# Redesigning a minibinder against a DUF551 domain-containing protein from Klebsiella pneumoniae

Target sequence: MLAAAPHDNPALNSLQSVDSVAGKWIPVSEQMPEVGDIVLTAIGCGVTVGETECTATGFRFFTSVISGRELPATHWMPLPAAPQEVK

Starting binder: SRRRRRRRRLRRLFRDFFRSGNQEEDADKIASILSGGEDGDDIPEEVLEAAESYLTSIIEILRSVNPDDDEFGEEIEDLEDQLDMLREYRRRR

All structures were computed, and whether an edit helped, hurt or left binding unchanged was likewise predicted rather than measured.

## Variant 1

Changing glutamate 49 to tyrosine, serine 64 to asparagine, asparagine 66 to aspartate and aspartate 78 to tyrosine made predicted binding much weaker. The complex could not be modelled reliably, so only the old contacts offered clues. The binder's loop residue Asn66 had hydrogen-bonded to the backbone of target Val47, and an aspartate, lacking the amide donor, may have been unable to replace it. Binder Asp78 had touched target Ile66, while positions 49 and 64 had no consistent partners. The starting design remained the parent.

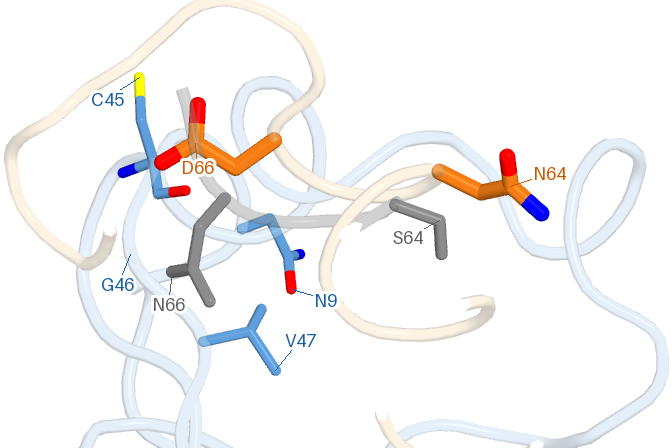
Asparagine 66 to aspartate and serine 64 to asparagine near target Cys45, Gly46 and Val47, with old side chains gray, new ones orange and target residues blue. Dashes in these pictures mark polar contacts in a single prediction; the text follows the consensus of the predictions, so the two can differ.

## Variant 2

Predicted binding was stronger with valine 65 to glycine and aspartate 69 to serine. In binder helix 3, Val65 had rested against target Val47, whereas glycine only brushed that area. Ser69, in the following loop, grazed target Cys45. The clearer gain came nearby, where binder Ile61 reached target Leu15 and Val21. Removing the branched valine may have let the helix settle differently, though the two edits could not be separated. This variant became the parent.

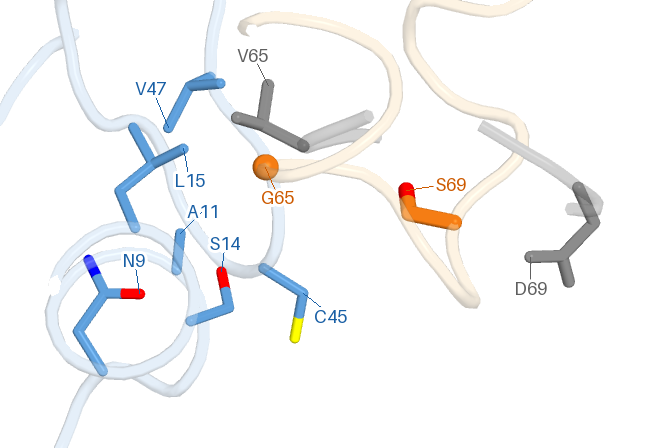
Valine 65 to glycine and aspartate 69 to serine, with target Ala11, Ser14, Leu15, Cys45 and Val47.

## Variant 3

Arginine 9 to lysine and arginine 12 to lysine, both in helix 1, left predicted binding essentially unchanged. Binder Lys9 kept the contact with target Val65 and added salt bridges to target Glu51 and Glu53 and a hydrogen bond to Thr63. Binder Lys12 preserved the salt bridge to target Glu51 and reached Ile38 and the Gly36 backbone, while binder Ile61 lost target Leu15. Either basic side chain seemed to suit this acidic patch. The edits were not kept.

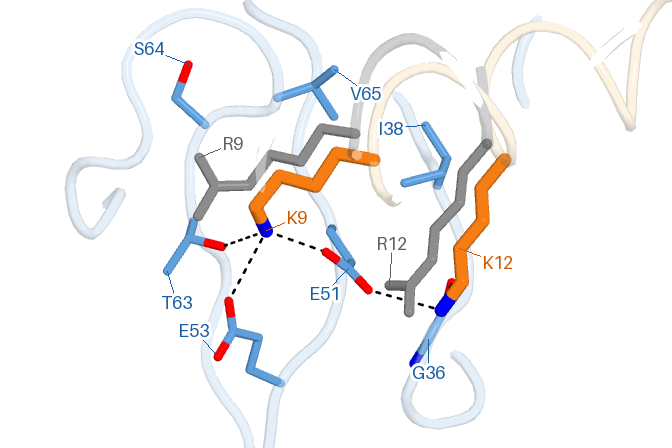
Arginine 9 to lysine and arginine 12 to lysine beside target Ile38, Glu51, Glu53 and Thr63.

## Variant 4

Together, arginine 9 to lysine, leucine 13 to methionine, glutamate 46 to serine and leucine 79 to tyrosine were expected to enhance affinity. Binder Lys9 again bridged target Glu51 and Glu53. The longer, flexible Met13 lay against target Ile38, which leucine had hardly reached, and binder Leu10 and Arg12 picked up target Val65 and Ile38, respectively. In helix 4, Tyr79 still covered target Ile66, while Ser46 made no lasting contact. Lys9 had brought no net gain in variant 3, so better hydrophobic contact along helix 1 was a plausible contributor. All four edits were carried forward.

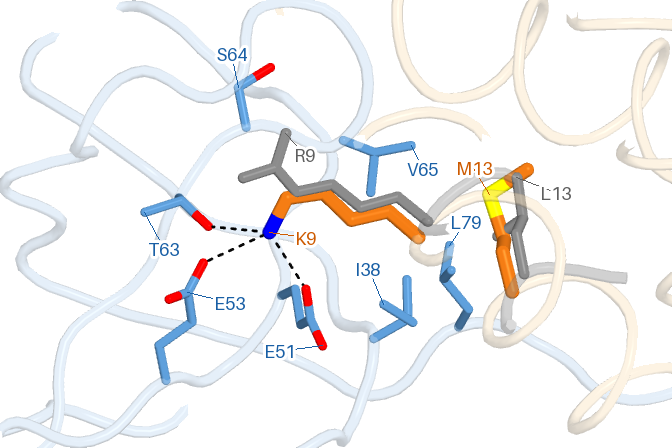
Arginine 9 to lysine and leucine 13 to methionine, with target Ile38, Glu51, Glu53 and Val65.

## Variant 5

The combination of arginine 6 to methionine, phenylalanine 17 to tyrosine, aspartate 78 to alanine and tyrosine 79 to tryptophan was predicted to bind about as well as the parent. The larger binder Trp79 spread across target Val49, Val65 and Ile66, and binder Met6 and Ala78 also touched that isoleucine. Tyr17 stayed against target Ala81 and Ala82, but binder Phe72 lost target Leu71. The hydrophobic patch apparently had room for more bulk without rewarding it. The parent was retained.

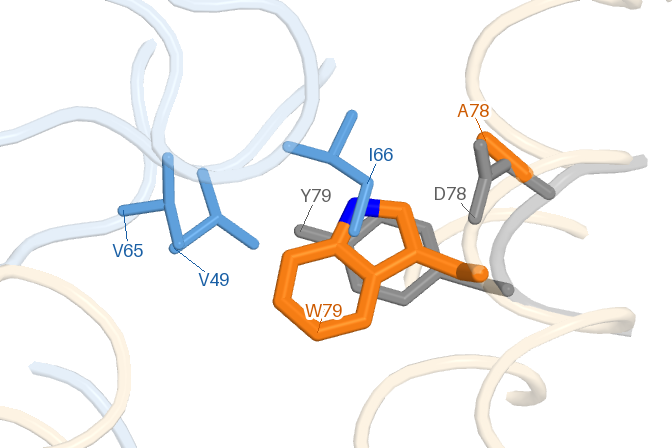
Tyrosine 79 to tryptophan and aspartate 78 to alanine around target Val49, Val65 and Ile66.

## Variant 6

Little change in affinity was expected from arginine 15 to phenylalanine, phenylalanine 17 to leucine, isoleucine 61 to leucine and glycine 65 to glutamine. Binder Leu61 held on to target Leu40 and Pro80 and traded Leu15 for Val18, a conservative exchange on a nonpolar surface. Binder Leu17 kept target Ala82 but not Ala81, and position 15 remained uninvolved. Binder Gln65 leaned on target Val47, suggesting that glycine was not required there. None of these edits was adopted.

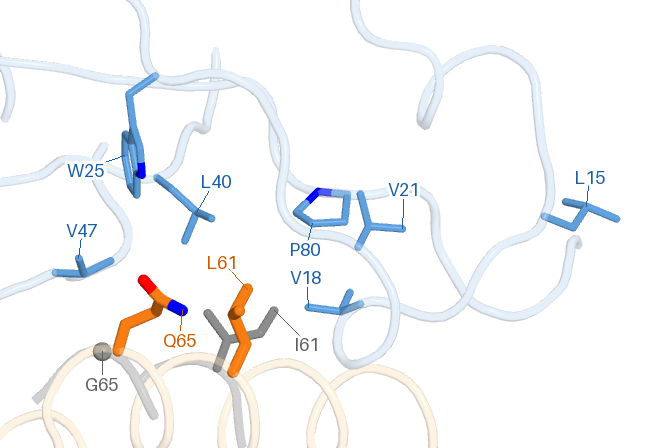
Isoleucine 61 to leucine and glycine 65 to glutamine, with target Leu15, Val18, Leu40, Val47 and Pro80.

## Variant 7

Arginine 5 to alanine with leucine 62 to asparagine was expected to reduce affinity sharply. In binder helix 3, Leu62 had covered Val47 and Thr48 on a target strand. Asparagine hydrogen-bonded to the Val47 backbone instead, and the binder moved on the target, with its Ile61 leaving target Leu40 and Pro80. Binder Ala5 also gave up a salt bridge to target Glu53. A hydrogen bond was probably a poor exchange for leucine's nonpolar surface, although both edits could have mattered. They were discarded.

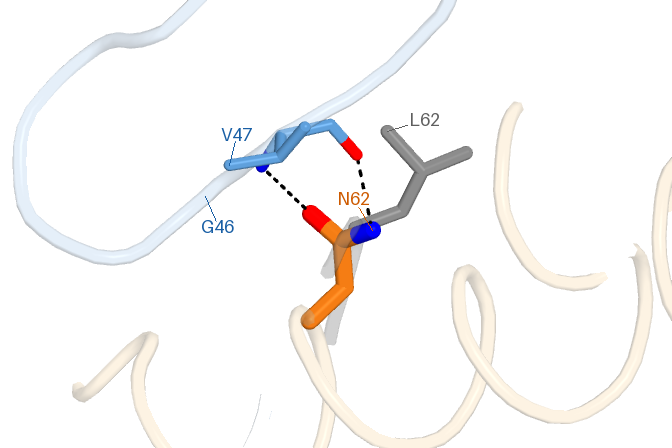
Leucine 62 to asparagine beside target Gly46 and Val47, with the old binder laid onto the new pose.

## Variant 8

With arginine 5 to leucine and phenylalanine 72 to tyrosine, predicted binding held level. The binder's loop ring at 72 still lay over target Gly46, Val47, Thr48 and Leu71, losing only Ile43, so the added hydroxyl seemed tolerable. Binder Leu5 could not form the salt bridge to target Glu53. Its apparently harmless loss pointed to position 62 as the likelier problem in variant 7. The parent stayed as it was.

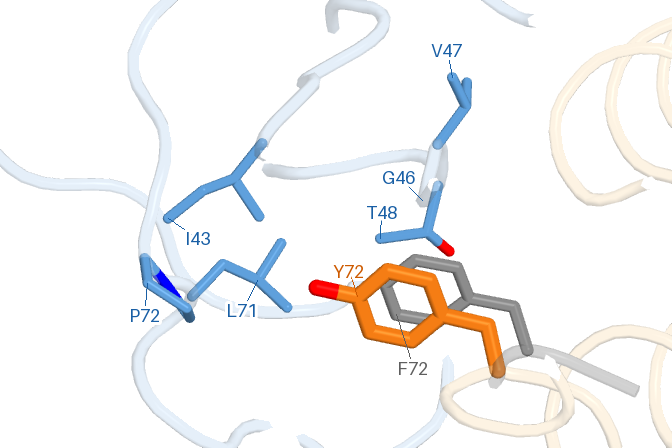
Phenylalanine 72 to tyrosine among target Ile43, Gly46, Val47, Thr48 and Leu71.

## Variant 9

Predicted binding became far weaker after glutamate 75 to glycine and tyrosine 79 to arginine. No dependable bound arrangement emerged. In the parent's helix 4, Glu75 had hydrogen-bonded to target Thr48, Ser64 and Ser67, and both it and Tyr79 had touched target Ile66. Glycine could make none of those side-chain bonds and tends to destabilize helices, while arginine brought charge to a hydrophobic site. Either could have been responsible, and both were dropped.

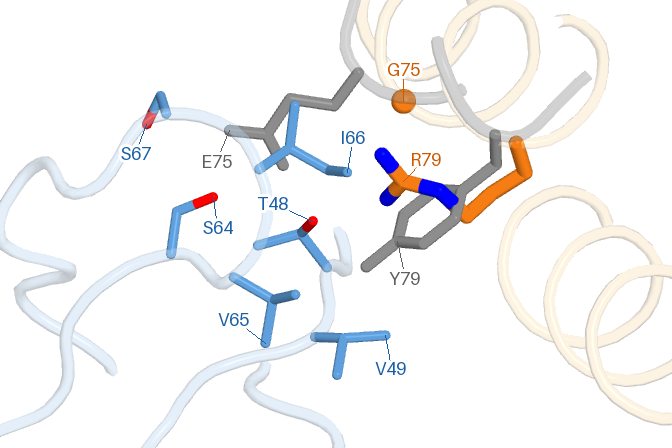
Glutamate 75 to glycine and tyrosine 79 to arginine, laid onto the parent's pose, with target Thr48, Ser64, Ile66 and Ser67.

## Variant 10

Arginine 19 to serine and leucine 62 to aspartate also gave much weaker predicted binding. Binder Asp62 hydrogen-bonded to target Thr48 but no longer covered Val47. Its neighbors suffered too: binder Asn66 lost its hold on target Val47, and binder Glu75 lost its bond to target Thr48. Position 19 was peripheral in both forms. As with asparagine, a polar group in place of Leu62 seemed to unsettle the surrounding interface. The variant was set aside.

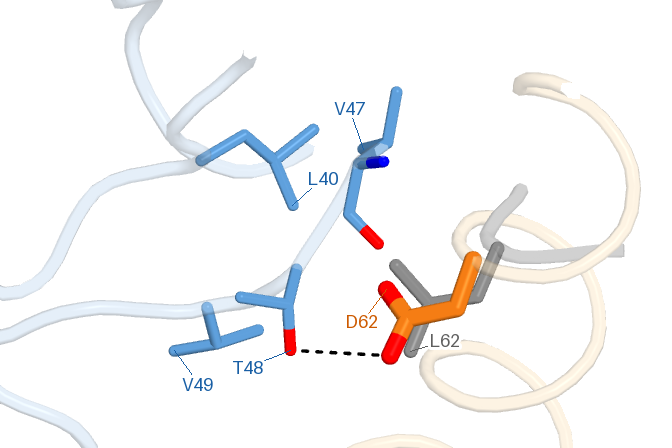
Leucine 62 to aspartate, with target Leu40, Val47, Thr48 and Val49.

## Variant 11

Changing phenylalanine 17 to alanine and phenylalanine 72 to lysine was expected to reduce affinity. Of the target surface that the ring at 72 had covered, from Ile43 to Leu71, lysine retained only Gly46. Binder Ala17 scarcely reached target Ala82, and binder Glu75 lost its bond to target Ser67. Less nonpolar contact was the likely cost, though its division between the two sites was unknown. The parent kept both phenylalanines.

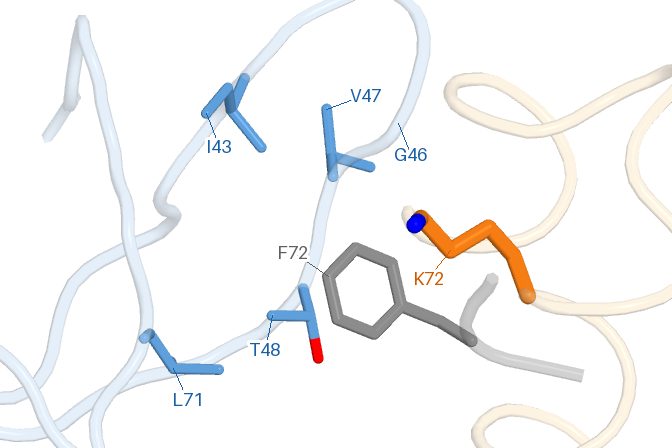
Phenylalanine 72 to lysine, with target Ile43, Gly46, Val47, Thr48 and Leu71.

## Variant 12

Tyrosine 54 to leucine and glutamate 71 to isoleucine produced stronger predicted binding. The edited residues' own contacts did not explain it: Leu54 in helix 3 had no regular partner, and Ile71 in the loop only skimmed target Gly46. Elsewhere, binder Ile58 and Tyr79 closed onto target Val49, and binder Met13 reached target Leu79, hinting at an indirect improvement in fit. This became the new parent.

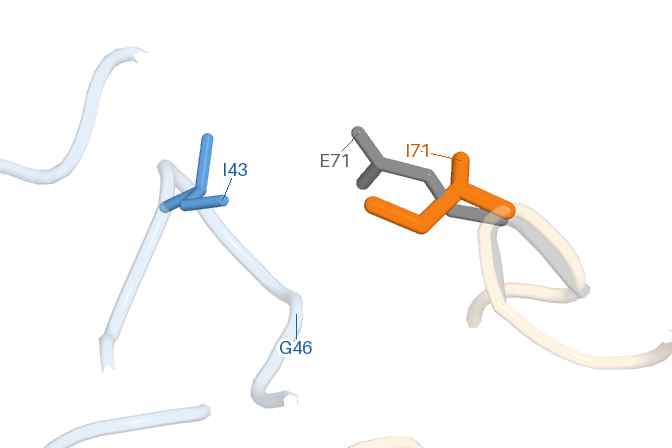
Glutamate 71 to isoleucine near target Ile43 and Gly46.

## Variant 13

Phenylalanine 17 to tyrosine and glycine 21 to isoleucine were expected to enhance affinity. Binder Tyr17 remained against target Ala81 and Ala82 but let go of Pro83. Further along helix 1, Ile21 reached target Val86, where glycine had offered nothing. That contact, or replacing a flexible glycine within a helix, might have helped, particularly as Tyr17 had appeared in variant 5 without a net gain. Both edits were kept.

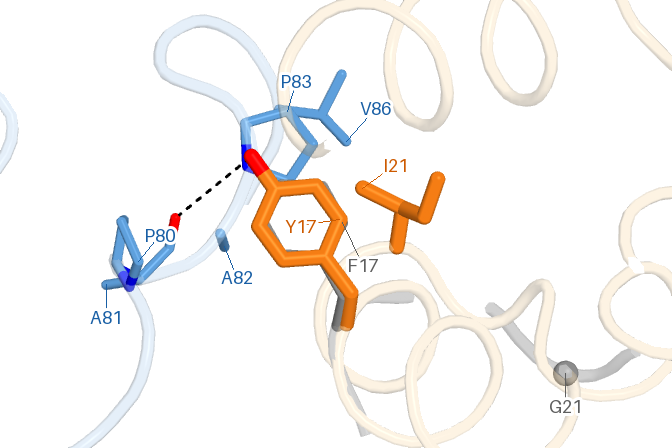
Phenylalanine 17 to tyrosine and glycine 21 to isoleucine along target Ala81, Ala82, Pro83 and Val86.

## Variant 14

A large reduction in affinity was predicted for glutamate 75 to aspartate with tyrosine 79 to alanine. Binder Asp75 still hydrogen-bonded to target Thr48, Ser64 and Ser67, but Ala79 left target Val49 and nearly lost Ile66. Binder Leu62 and Leu10 also came away from target Val47 and Val65, respectively. Lost bulk at 79 was the more visible defect, although the shorter acid may have pulled the binder out of position to keep its bonds. Neither edit was retained.

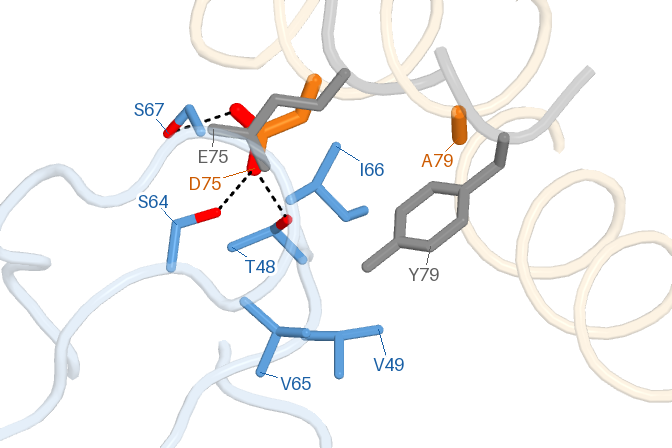
Glutamate 75 to aspartate and tyrosine 79 to alanine, with target Thr48, Val49, Ser64, Ile66 and Ser67.

## Variant 15

Predicted binding was much the same with glutamine 23 to alanine and glutamine 82 to methionine. Position 23, in helix 2, engaged the target in neither form, and binder Met82 came no more than marginally into contact with target Ile66, like the glutamine before it. Both seemed too peripheral to matter, though binder Ile61 did lose target Val21. The parent was unchanged.

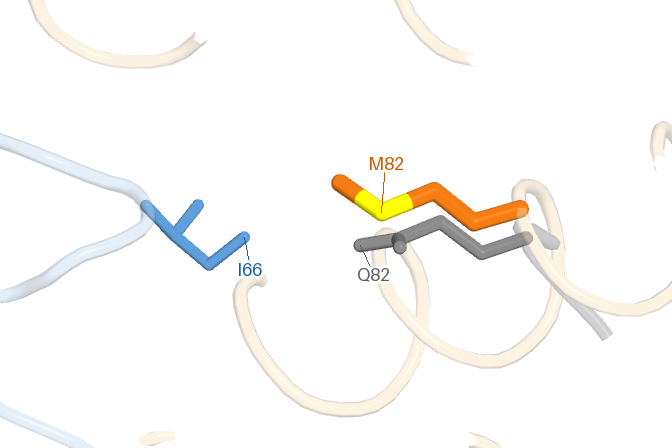
Glutamine 82 to methionine near target Ile66.

## Variant 16

Isoleucine 21 to alanine and glutamate 49 to asparagine were expected to leave affinity about where it was. Binder Ala21 no longer reached target Val86, and position 49 stayed out of the interface. The Val86 contact therefore looked dispensable. If position 21 had helped in variant 13, helix stabilization was the more consistent explanation, since alanine also suits a helix better than glycine. These edits were not taken up.

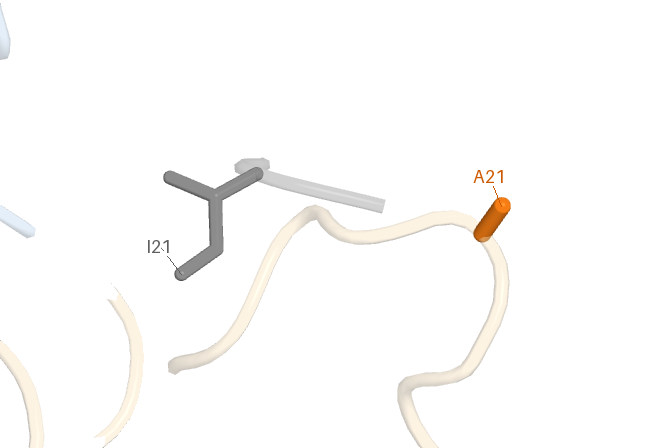
Isoleucine 21 to alanine, with the old binder laid onto the new pose and no target residue close enough to be drawn.

## The resulting design

Variant 13 was the best design overall, accumulating the edits of variants 2, 4, 12 and 13. Its interface was modelled with confidence, and its predicted binding was far stronger than that of the starting design.

Final binder: SRRRRRRRKLRRMFRDYFRSINQEEDADKIASILSGGEDGDDIPESVLEAAESLLTSIIEILRSGNPDSDIFGEEIEDYEDQLDMLREYRRRR

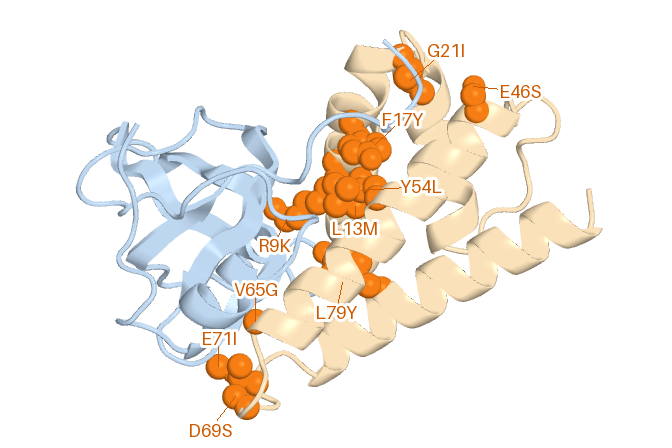
The whole final complex, with the target pale blue, the binder pale orange and side chains that differ from the start as orange spheres.

## What this target wants

Every variant carried several edits, so preferences at single positions remain inferences. The predictions favor a hydrophobic center: leucine at binder position 62 over target Val47 and Thr48, phenylalanine or tyrosine at 72 beside it, and isoleucine or leucine at 61 against target Leu40 and Pro80. They also favor a large hydrophobic or aromatic residue at binder position 79 over target Ile66 and Val49.

Around that center, the favored designs kept binder Asn66 bonded to the target's Val47 backbone and binder Glu75 bonded to target Thr48, Ser64 and Ser67. Along helix 1, the predictions favor basic residues at 9 and 12 facing the target's Glu51 and Glu53 patch, methionine at 13 against target Ile38, and a ring or leucine at 17 against target Ala82.

The changes to avoid, going by predicted binding, are polar residues at binder position 62, alanine or arginine at 79, and lysine at 72 combined with alanine at 17. Replacing Asn66 or Glu75 also looks risky, as every variant that did so fared much worse. Extra hydrogen bonds and peripheral contacts were not enough on their own, and the predictions favor keeping the nonpolar center intact above adding either.